# Designing a minibinder against a Thermotoga DUF234 protein

A lone tryptophan, carried on a loop, marks the binding site on this DUF234 domain-containing protein from Thermotoga. The binder is an 88-residue minibinder. Nothing here is measured: every structure and every outcome is a computed prediction.

Target sequence: MYVCKHCGSAMNKDVEIDIVGIKGNTLYVGECKWSNKKIDVRVLDRLRSKVPYLLKDLQVDNLSVVYYLFSRSGFDGLKETEEVKLVELKDLFR

Starting binder: MSAREEFARAVLEVIERARERGERALYFEIIEPSGDEIPFALNLSSRERAGRSHFALIAQVFEIMRETGARRARLIPRGGPEVEVRLR

Predicted complex (target, then binder):
């Protein structure tokens, strides 16, 4: 069993990742925006740019990457794919 | 109290105790219906999520479980006991 120790504690503050998971040949990375703004492609692109630093810390390559975007207020201009998951956060205490 | 409220309170308790100890990550494993375990690390830093960061942290665990179909997860704080949480 592998537990990633680099969640949110990347080599410097500019590469912090909100949630990280790994199983087999798949890396899971996520970005959560708890705001009134919709998530767009810029947020996805920023998350993608962090992956090389994470891979260096893990000393692995050739992983398939799945991106999770967690939004309080939804998404603008993004579509779900096999590699990009769009998750709207719900108030657990309705 | 609803099952979601029970889940949220259980996760919050683990998160709060871990943050009080200065832990920067919460490790957890979701347990897929097949029995396979997927390890994750959740960033406990609140720099960009001040205010309602606790709800956002709990919601991430919840939504990962929902997306994968997992009904159980094991929360693994570095300084406290492991806690199993369930999603009904």
């Amino acid at each position: 069993m592998y537990v990633c120790k680099h969640c949110g504690s990347a080599m410097n503050k500019d590469v912090e990742i909100d949630i990280v998971g790994i199983k087999g040949n798949t890396l899971y990375v996520g970005e959560c925006k708890w705001s009134n703004k919709k998530i767009d492609v810029r947020v996805l692109d920023r998350l993608r740019s962090k992956v090389p630093y994470l891979l260096k810390d893990l000393q692995v390559d050739n992983l398939s990457v799945v991106y999770y975007l967690f939004s309080r207020s939804g998404f603008d201009g993004l579509k779900e794919t096999e590699e990009v998951k769009l998750v709207e956060l719900k108030d657990l205490f309705r | 109290m609803s099952a979601r409220e029970e889940f949220a309170r259980a996760v919050l308790e683990v998160i709060e105790r871990a943050r009080e100890r200065g832990e920067r990550a919460l490790y957890f494993e979701i347990i897929e219906p097949s029995g396979d375990e997927i390890p994750f690390a959740l960033n406990l830093s609140s720099r960009e999520r001040a205010g309602r960061s606790h709800f956002a942290l709990i919601a991430q665990v919840f939504e990962i479980m929902r997306e994968t179909g997992a009904r159980r997860a094991r929360l693994i704080p570095r300084g406290g006991p492991e806690v199993e949480v369930r999603l009904r």

The binder's second strand pairs with the target's sheet, its Pro39, Ala41 and Asn43 making backbone hydrogen bonds to target Ile22, Val20 and Asp18. Its second helix covers the tryptophan, Trp34, along with target Tyr68, Phe70, Leu89 and Leu92. Each trial edits the incumbent, the best design so far, and edits carry forward only when they improve on it.

## Trial 1

When you put Glu5Leu, Arg24Tyr, Leu42Asn and Asn43Gln into the binder, predicted affinity falls sharply. The variant cannot be placed reliably, so its contacts are unknown. Leu42, on the pairing strand, normally rests against target Ile19, and a polar amide may suit that neighbour poorly.

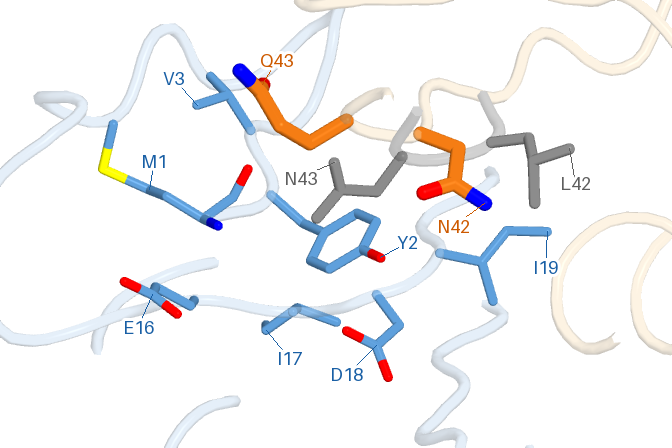
Asn43Gln and Leu42Asn near target Asp18 and Ile19, with old side chains gray, new ones orange and target residues blue. Each close-up shows one of several predicted models, with close polar atoms joined by dashes; some don't hold up in repeat predictions, and the text doesn't count them.

## Trial 2

It would seem that Asp36Ile, Pro39Val, Ala59Leu and Phe62Tyr leave predicted affinity much lower. Again no dependable pose emerges. Isoleucine cannot keep Asp36's salt bridge to target Lys23, but with strand and helix changing together, the cause stays open.

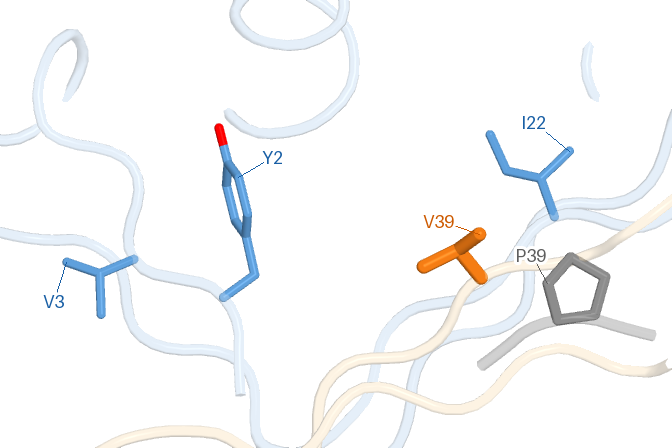
Pro39Val with target Tyr2, Val3 and Ile22.

## Trial 3

Against the target, the Arg24Tyr, Ile38Phe, Phe40Ser and Glu48Tyr form is predicted to perform far worse than the incumbent. On the pairing strand, Phe40 covers target Ile19, Val20, Gly21 and Tyr28, whereas serine only skims the surface. The pose moves, and although Phe38 reaches Gly21 and Tyr28, that apparently does not compensate.

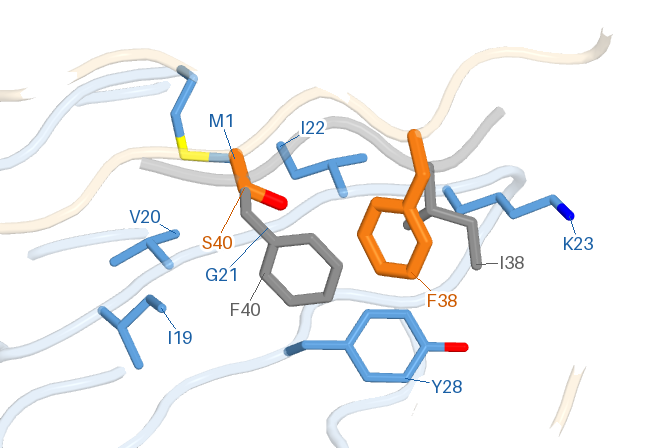
Ile38Phe and Phe40Ser with target Ile19, Gly21, Lys23 and Tyr28.

## Trial 4

With Ala25Ser, Ile38Ser, Leu42Glu and Asn43Arg in the binder, modelled affinity drops steeply. No trustworthy complex results. The pairing strand gives up hydrophobic side chains that lay against target Lys23 and Ile19, and a charge beside Ile19 is plausibly costly.

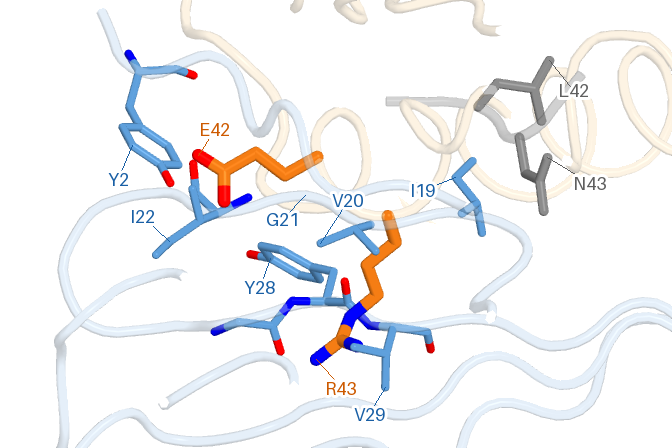
Asn43Arg and Leu42Glu, laid onto the earlier design's pose, with target Ile19, Val20 and Tyr28.

## Trial 5

Ala59Leu, Ile64Leu, Glu67Asn and Thr68Phe together leave predicted affinity higher. All four sit on the second helix. Leu59 extends beyond target Leu89 to Trp34, Lys90 and Leu92, Leu64 adds target Ile19, and Phe68 finds target Tyr28. Asn67 hydrogen-bonds to target Tyr68 and removes a negative charge near target Glu80. Fuller packing and less repulsion probably share the credit, and all four edits enter the incumbent.

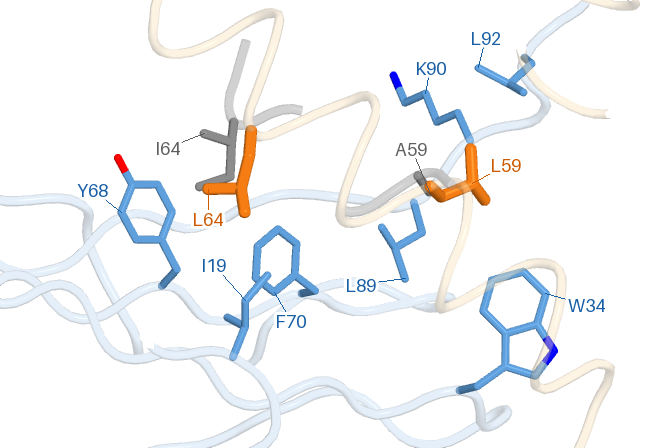
Ala59Leu and Ile64Leu with target Ile19, Trp34, Phe70 and Leu89.

## Trial 6

The Pro39Arg, Gln60Phe and Phe62Ala form is expected to bind far more weakly than the incumbent. Position 39 loses its backbone hydrogen bond to target Ile22, Ala62 cannot reach target Leu92, and the binder shifts. Those losses seem to outweigh Phe60's new packing against target Ile19 and Gly30.

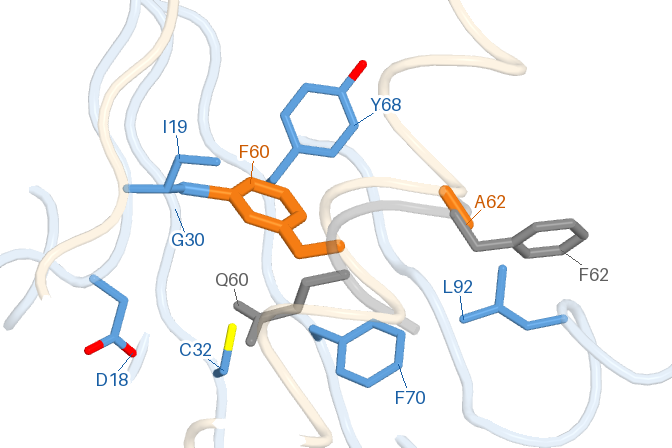
Gln60Phe and Phe62Ala with target Ile19, Cys32, Phe70 and Leu92.

## Trial 7

When you introduce Glu32Asp, Pro39Arg, Leu59Ala and Gln60Phe, computed affinity falls a long way. Asp32 keeps the salt bridge to target Lys23, and Phe60 meets target Ile19 and Phe70. However, Arg39 again lacks the bond to target Ile22, and Ala59 retains only target Leu92, so both strand and helix may be loosened.

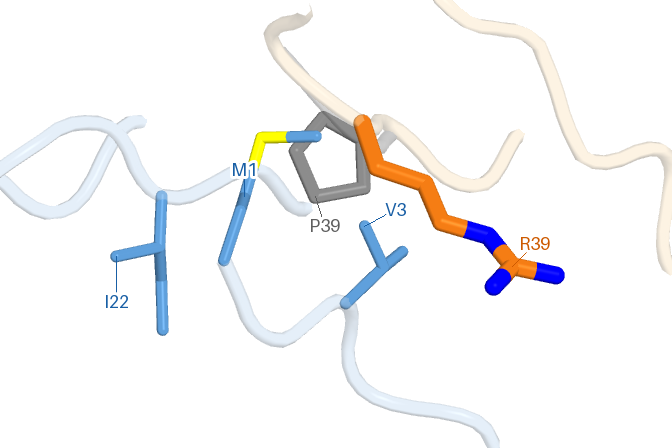
Pro39Arg with target Met1, Val3 and Ile22.

## Trial 8

It would seem that Leu42Val, Arg52Ala and Leu64Val leave predicted affinity lower. In the shifted pose, Val42 still meets target Ile19 and the Ala52 backbone bonds to target Trp34. Val64 is the likelier culprit, since it loses target Tyr68 and Phe70 and only grazes Ile19.

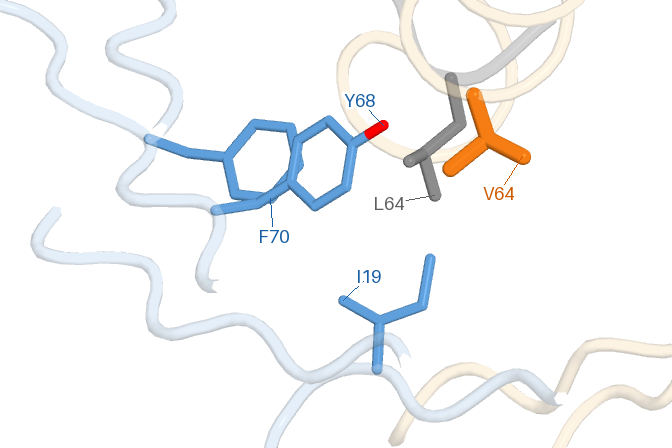
Leu64Val with target Ile19, Tyr68 and Phe70.

## Trial 9

The Ala25Ser, Pro39Arg, Phe62Leu and Leu75Ile form is predicted to do worse than the incumbent. Positions 25 and 75 make no lasting target contact, and Leu62 scarcely reaches target Leu92. The bond to target Ile22 disappears in a third Arg39 variant, suggesting that proline helps hold the strand in position.

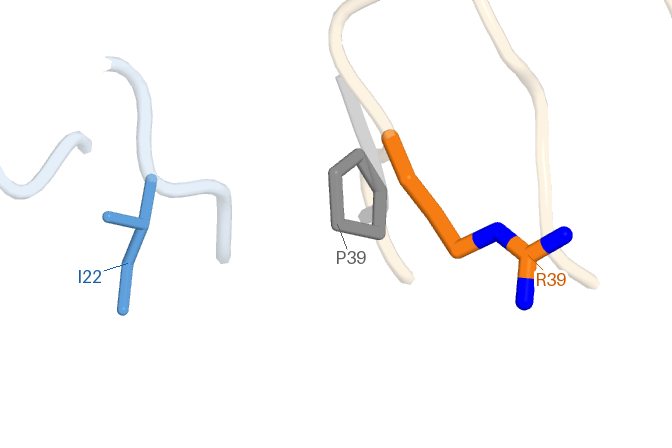
Pro39Arg with target Ile22.

## Trial 10

Put Glu5Val, Ile38Asn, Glu48Gln and Phe62Leu into the binder and expected affinity falls. Asn38 still lies against target Lys23, and position 48 gives up only a faint contact. Thinner packing on the target's C-terminal helix may matter more: Val5, on the binder's first helix, loses target Phe93, and Leu62 only brushes target Leu92.

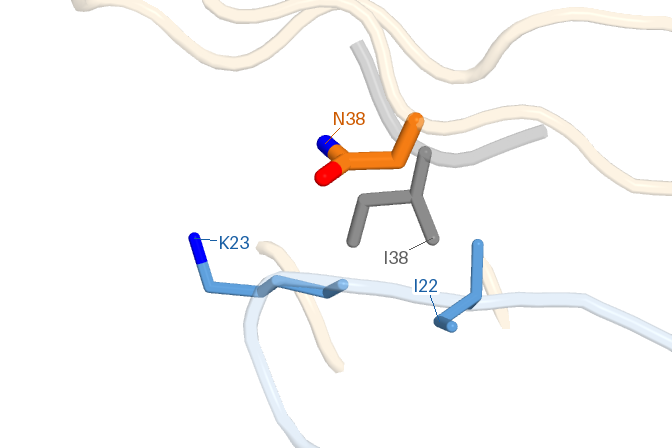
Ile38Asn with target Ile22 and Lys23.

## Trial 11

Ser2Gly, Glu5Arg and Glu63Asp leave modelled affinity much lower. Binder positions 2 and 5 let go of target Phe93, while Asp63, on the second helix, keeps target Val87. These modest changes do not explain so large a drop.

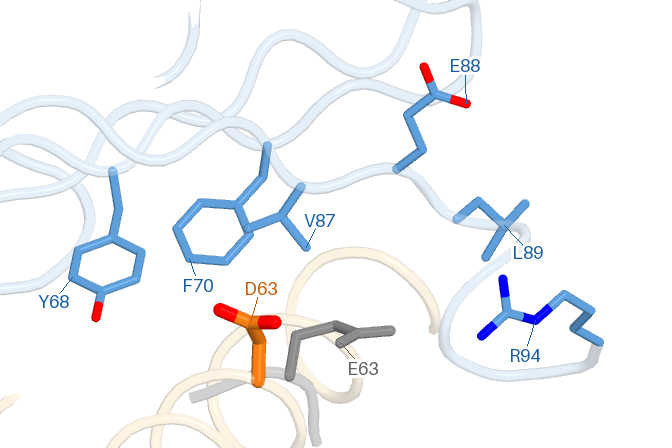
Glu63Asp with target Tyr68, Phe70 and Val87.

## Trial 12

The Arg78Ile form is predicted to perform on a par with the incumbent. Neither side chain at this loop position engages the target steadily, which fits the result, and the edit is not kept.

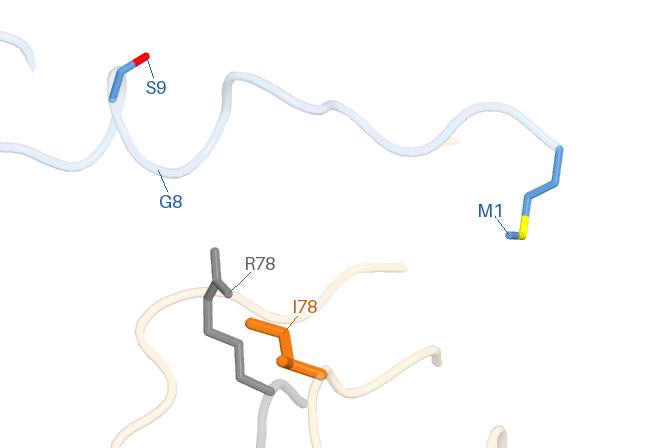
Arg78Ile with target Met1, Gly8 and Ser9.

## Trial 13

When Ala25Leu, Phe40Ala, Phe55Glu and Phe68His go in, predicted affinity declines. Leu25 gains target Gly8 and Met11, and His68 keeps target Tyr28. Removing aromatic packing probably costs more than that gain: Ala40 hardly contacts the target's sheet, and Glu55, on the second helix, leaves target Trp34 for Leu89.

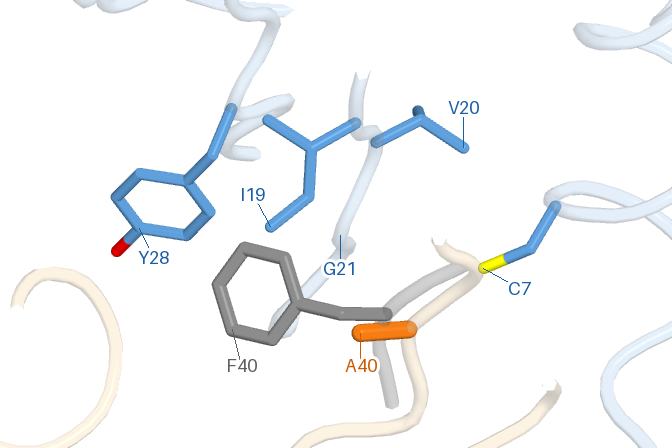
Phe40Ala with target Val20, Gly21 and Tyr28.

## Trial 14

It would seem that Ser53Asp leaves computed affinity about where it was. This loop serine only brushes target Trp34, so little appears lost when aspartate makes no stable contact. The incumbent keeps serine.

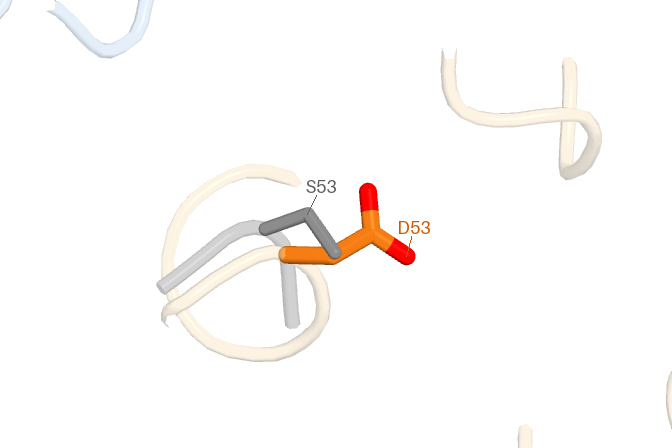
Ser53Asp, with no target residue close enough to be drawn.

## Trial 15

Against the target, the Leu64Phe form is predicted to outperform the incumbent. From the second helix, the ring keeps target Ile19 and Tyr68 and exchanges Phe70 for Tyr28. The pose adjusts, with binder Arg4 gaining a hydrogen bond to the target Asp91 backbone and binder Asp36 losing its salt bridge. This single edit earns the credit, probably by filling a hydrophobic, aromatic patch more completely, and it joins the incumbent.

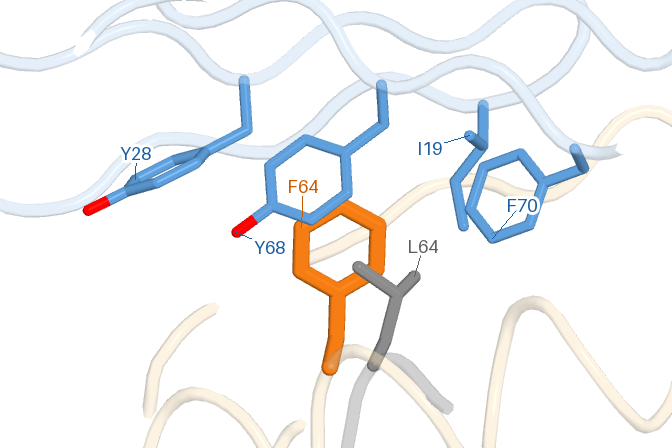
Leu64Phe with target Ile19, Tyr28, Tyr68 and Phe70.

## Trial 16

When you put Phe64Asp into the binder, predicted affinity plunges. All the ring's packing against target Ile19, Tyr28 and Tyr68 is gone. A short carboxylate presumably can neither fill this patch nor afford to shed its water there.

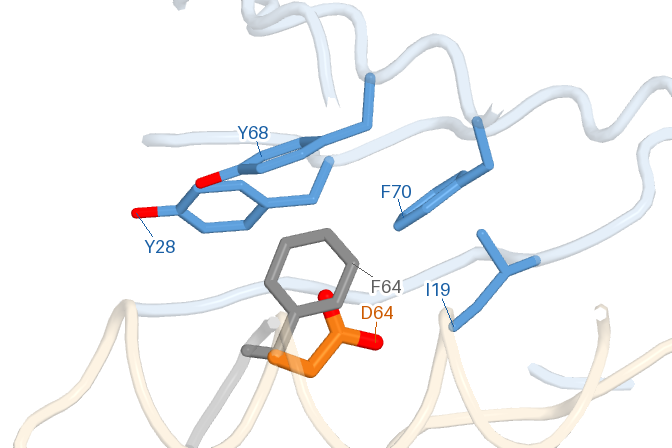
Phe64Asp with target Ile19, Tyr28, Tyr68 and Phe70.

## Trial 17

Glu48Arg, Arg49Glu and Glu63Gly leave modelled affinity higher. In the loop before the second helix, position 48 trades target Lys33 and Trp34 for salt bridges to Glu16 and Asp18, despite approaching the target's positive Lys50. Position 49 remains marginal, and Gly63 surrenders most of the packing on target Tyr68, Phe70 and Val87. The new charge pairing is an attractive explanation, though it is never tested alone. All three edits carry forward.

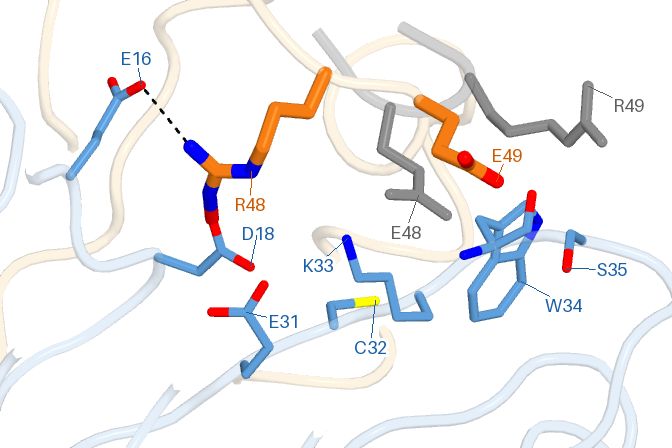
Glu48Arg and Arg49Glu with target Glu16, Asp18, Lys33 and Trp34.

## Trial 18

The Phe28Ile, Phe64Tyr and Ile76Met form is expected to bind less well than the incumbent. Ile28, on the first strand, loses target Ile19, while Tyr64 keeps the same neighbours as phenylalanine and Met76 stays off the interface. Either the lost packing or a poorly accommodated hydroxyl could contribute.

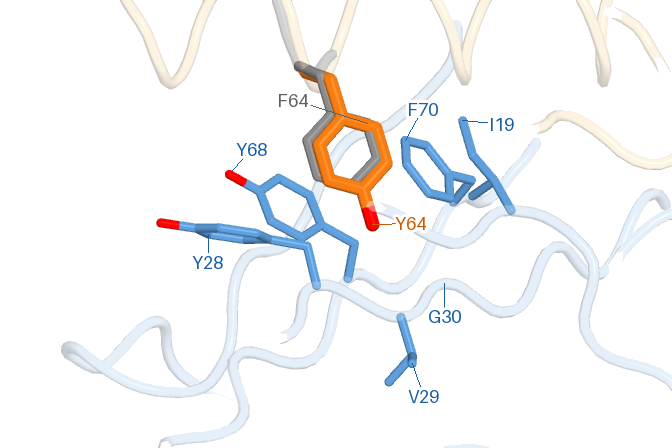
Phe64Tyr with target Ile19, Tyr28, Tyr68 and Phe70.

## Trial 19

With Arg4Gln, Asn43Val, Arg48Asn and Glu49Leu in place, predicted affinity falls. Val43 preserves the backbone bond to target Asp18, and Leu49 makes no lasting contact. The arginines look more important: Asn48 loses the salt bridges to target Glu16 and Asp18, and Gln4 bonds to the target backbone at Arg94 instead of Asp91 and Leu92.

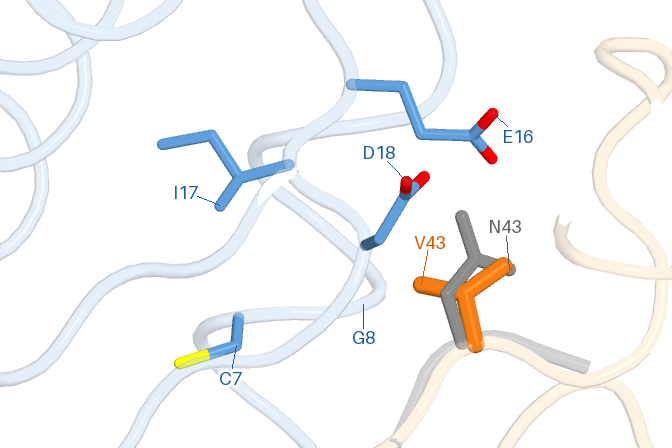
Asn43Val with target Gly8, Glu16 and Asp18.

## The final design and what the target wants

The best design comes from trial 17 and is predicted to bind far better than the start. Relative to that start, it carries Glu48Arg, Arg49Glu, Ala59Leu, Glu63Gly, Ile64Phe, Glu67Asn and Thr68Phe.

Final binder: MSAREEFARAVLEVIERARERGERALYFEIIEPSGDEIPFALNLSSRREAGRSHFALILQVFGFMRNFGARRARLIPRGGPEVEVRLR

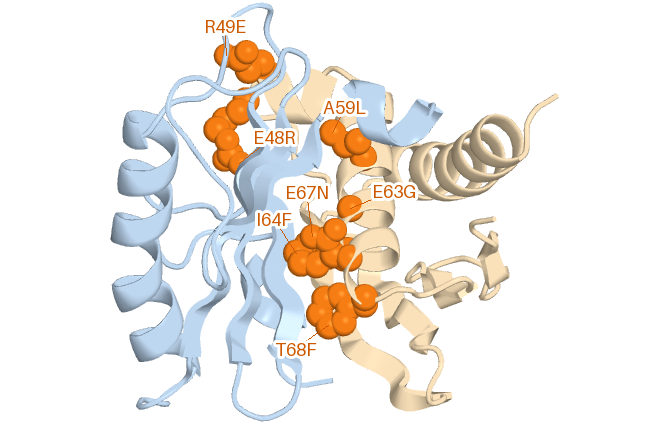
The whole final complex, with the target pale blue, the binder pale orange and side chains that differ from the start as orange spheres.

The predictions favor a second helix that presents large hydrophobic side chains. The clearest case is Phe64, which in the final complex meets target Ile19, Tyr28, Tyr68 and Phe70. Grouped edits also support Phe55 and Leu59 around target Trp34 and Leu89, Phe62 on target Leu92, Phe68 on target Tyr28, and a neutral hydrogen-bonding Asn67 beside target Tyr68.

They also favor an intact strand pairing, with Pro39 bonded to target Ile22 and the binder's Phe28, Phe40 and Leu42 gathered around target Ile19. At the edges, arginine appears to suit binder position 48, facing target Glu16 and Asp18, and position 4, facing the target's C-terminal backbone. The substitutions tried at loop positions 53 and 78 make little difference.

What the predictions discourage most directly is aspartate at position 64. With less certainty, since these edits come in groups, they also argue against arginine at 39, small side chains at 40, 62 or 64, and polar or charged ones at 42.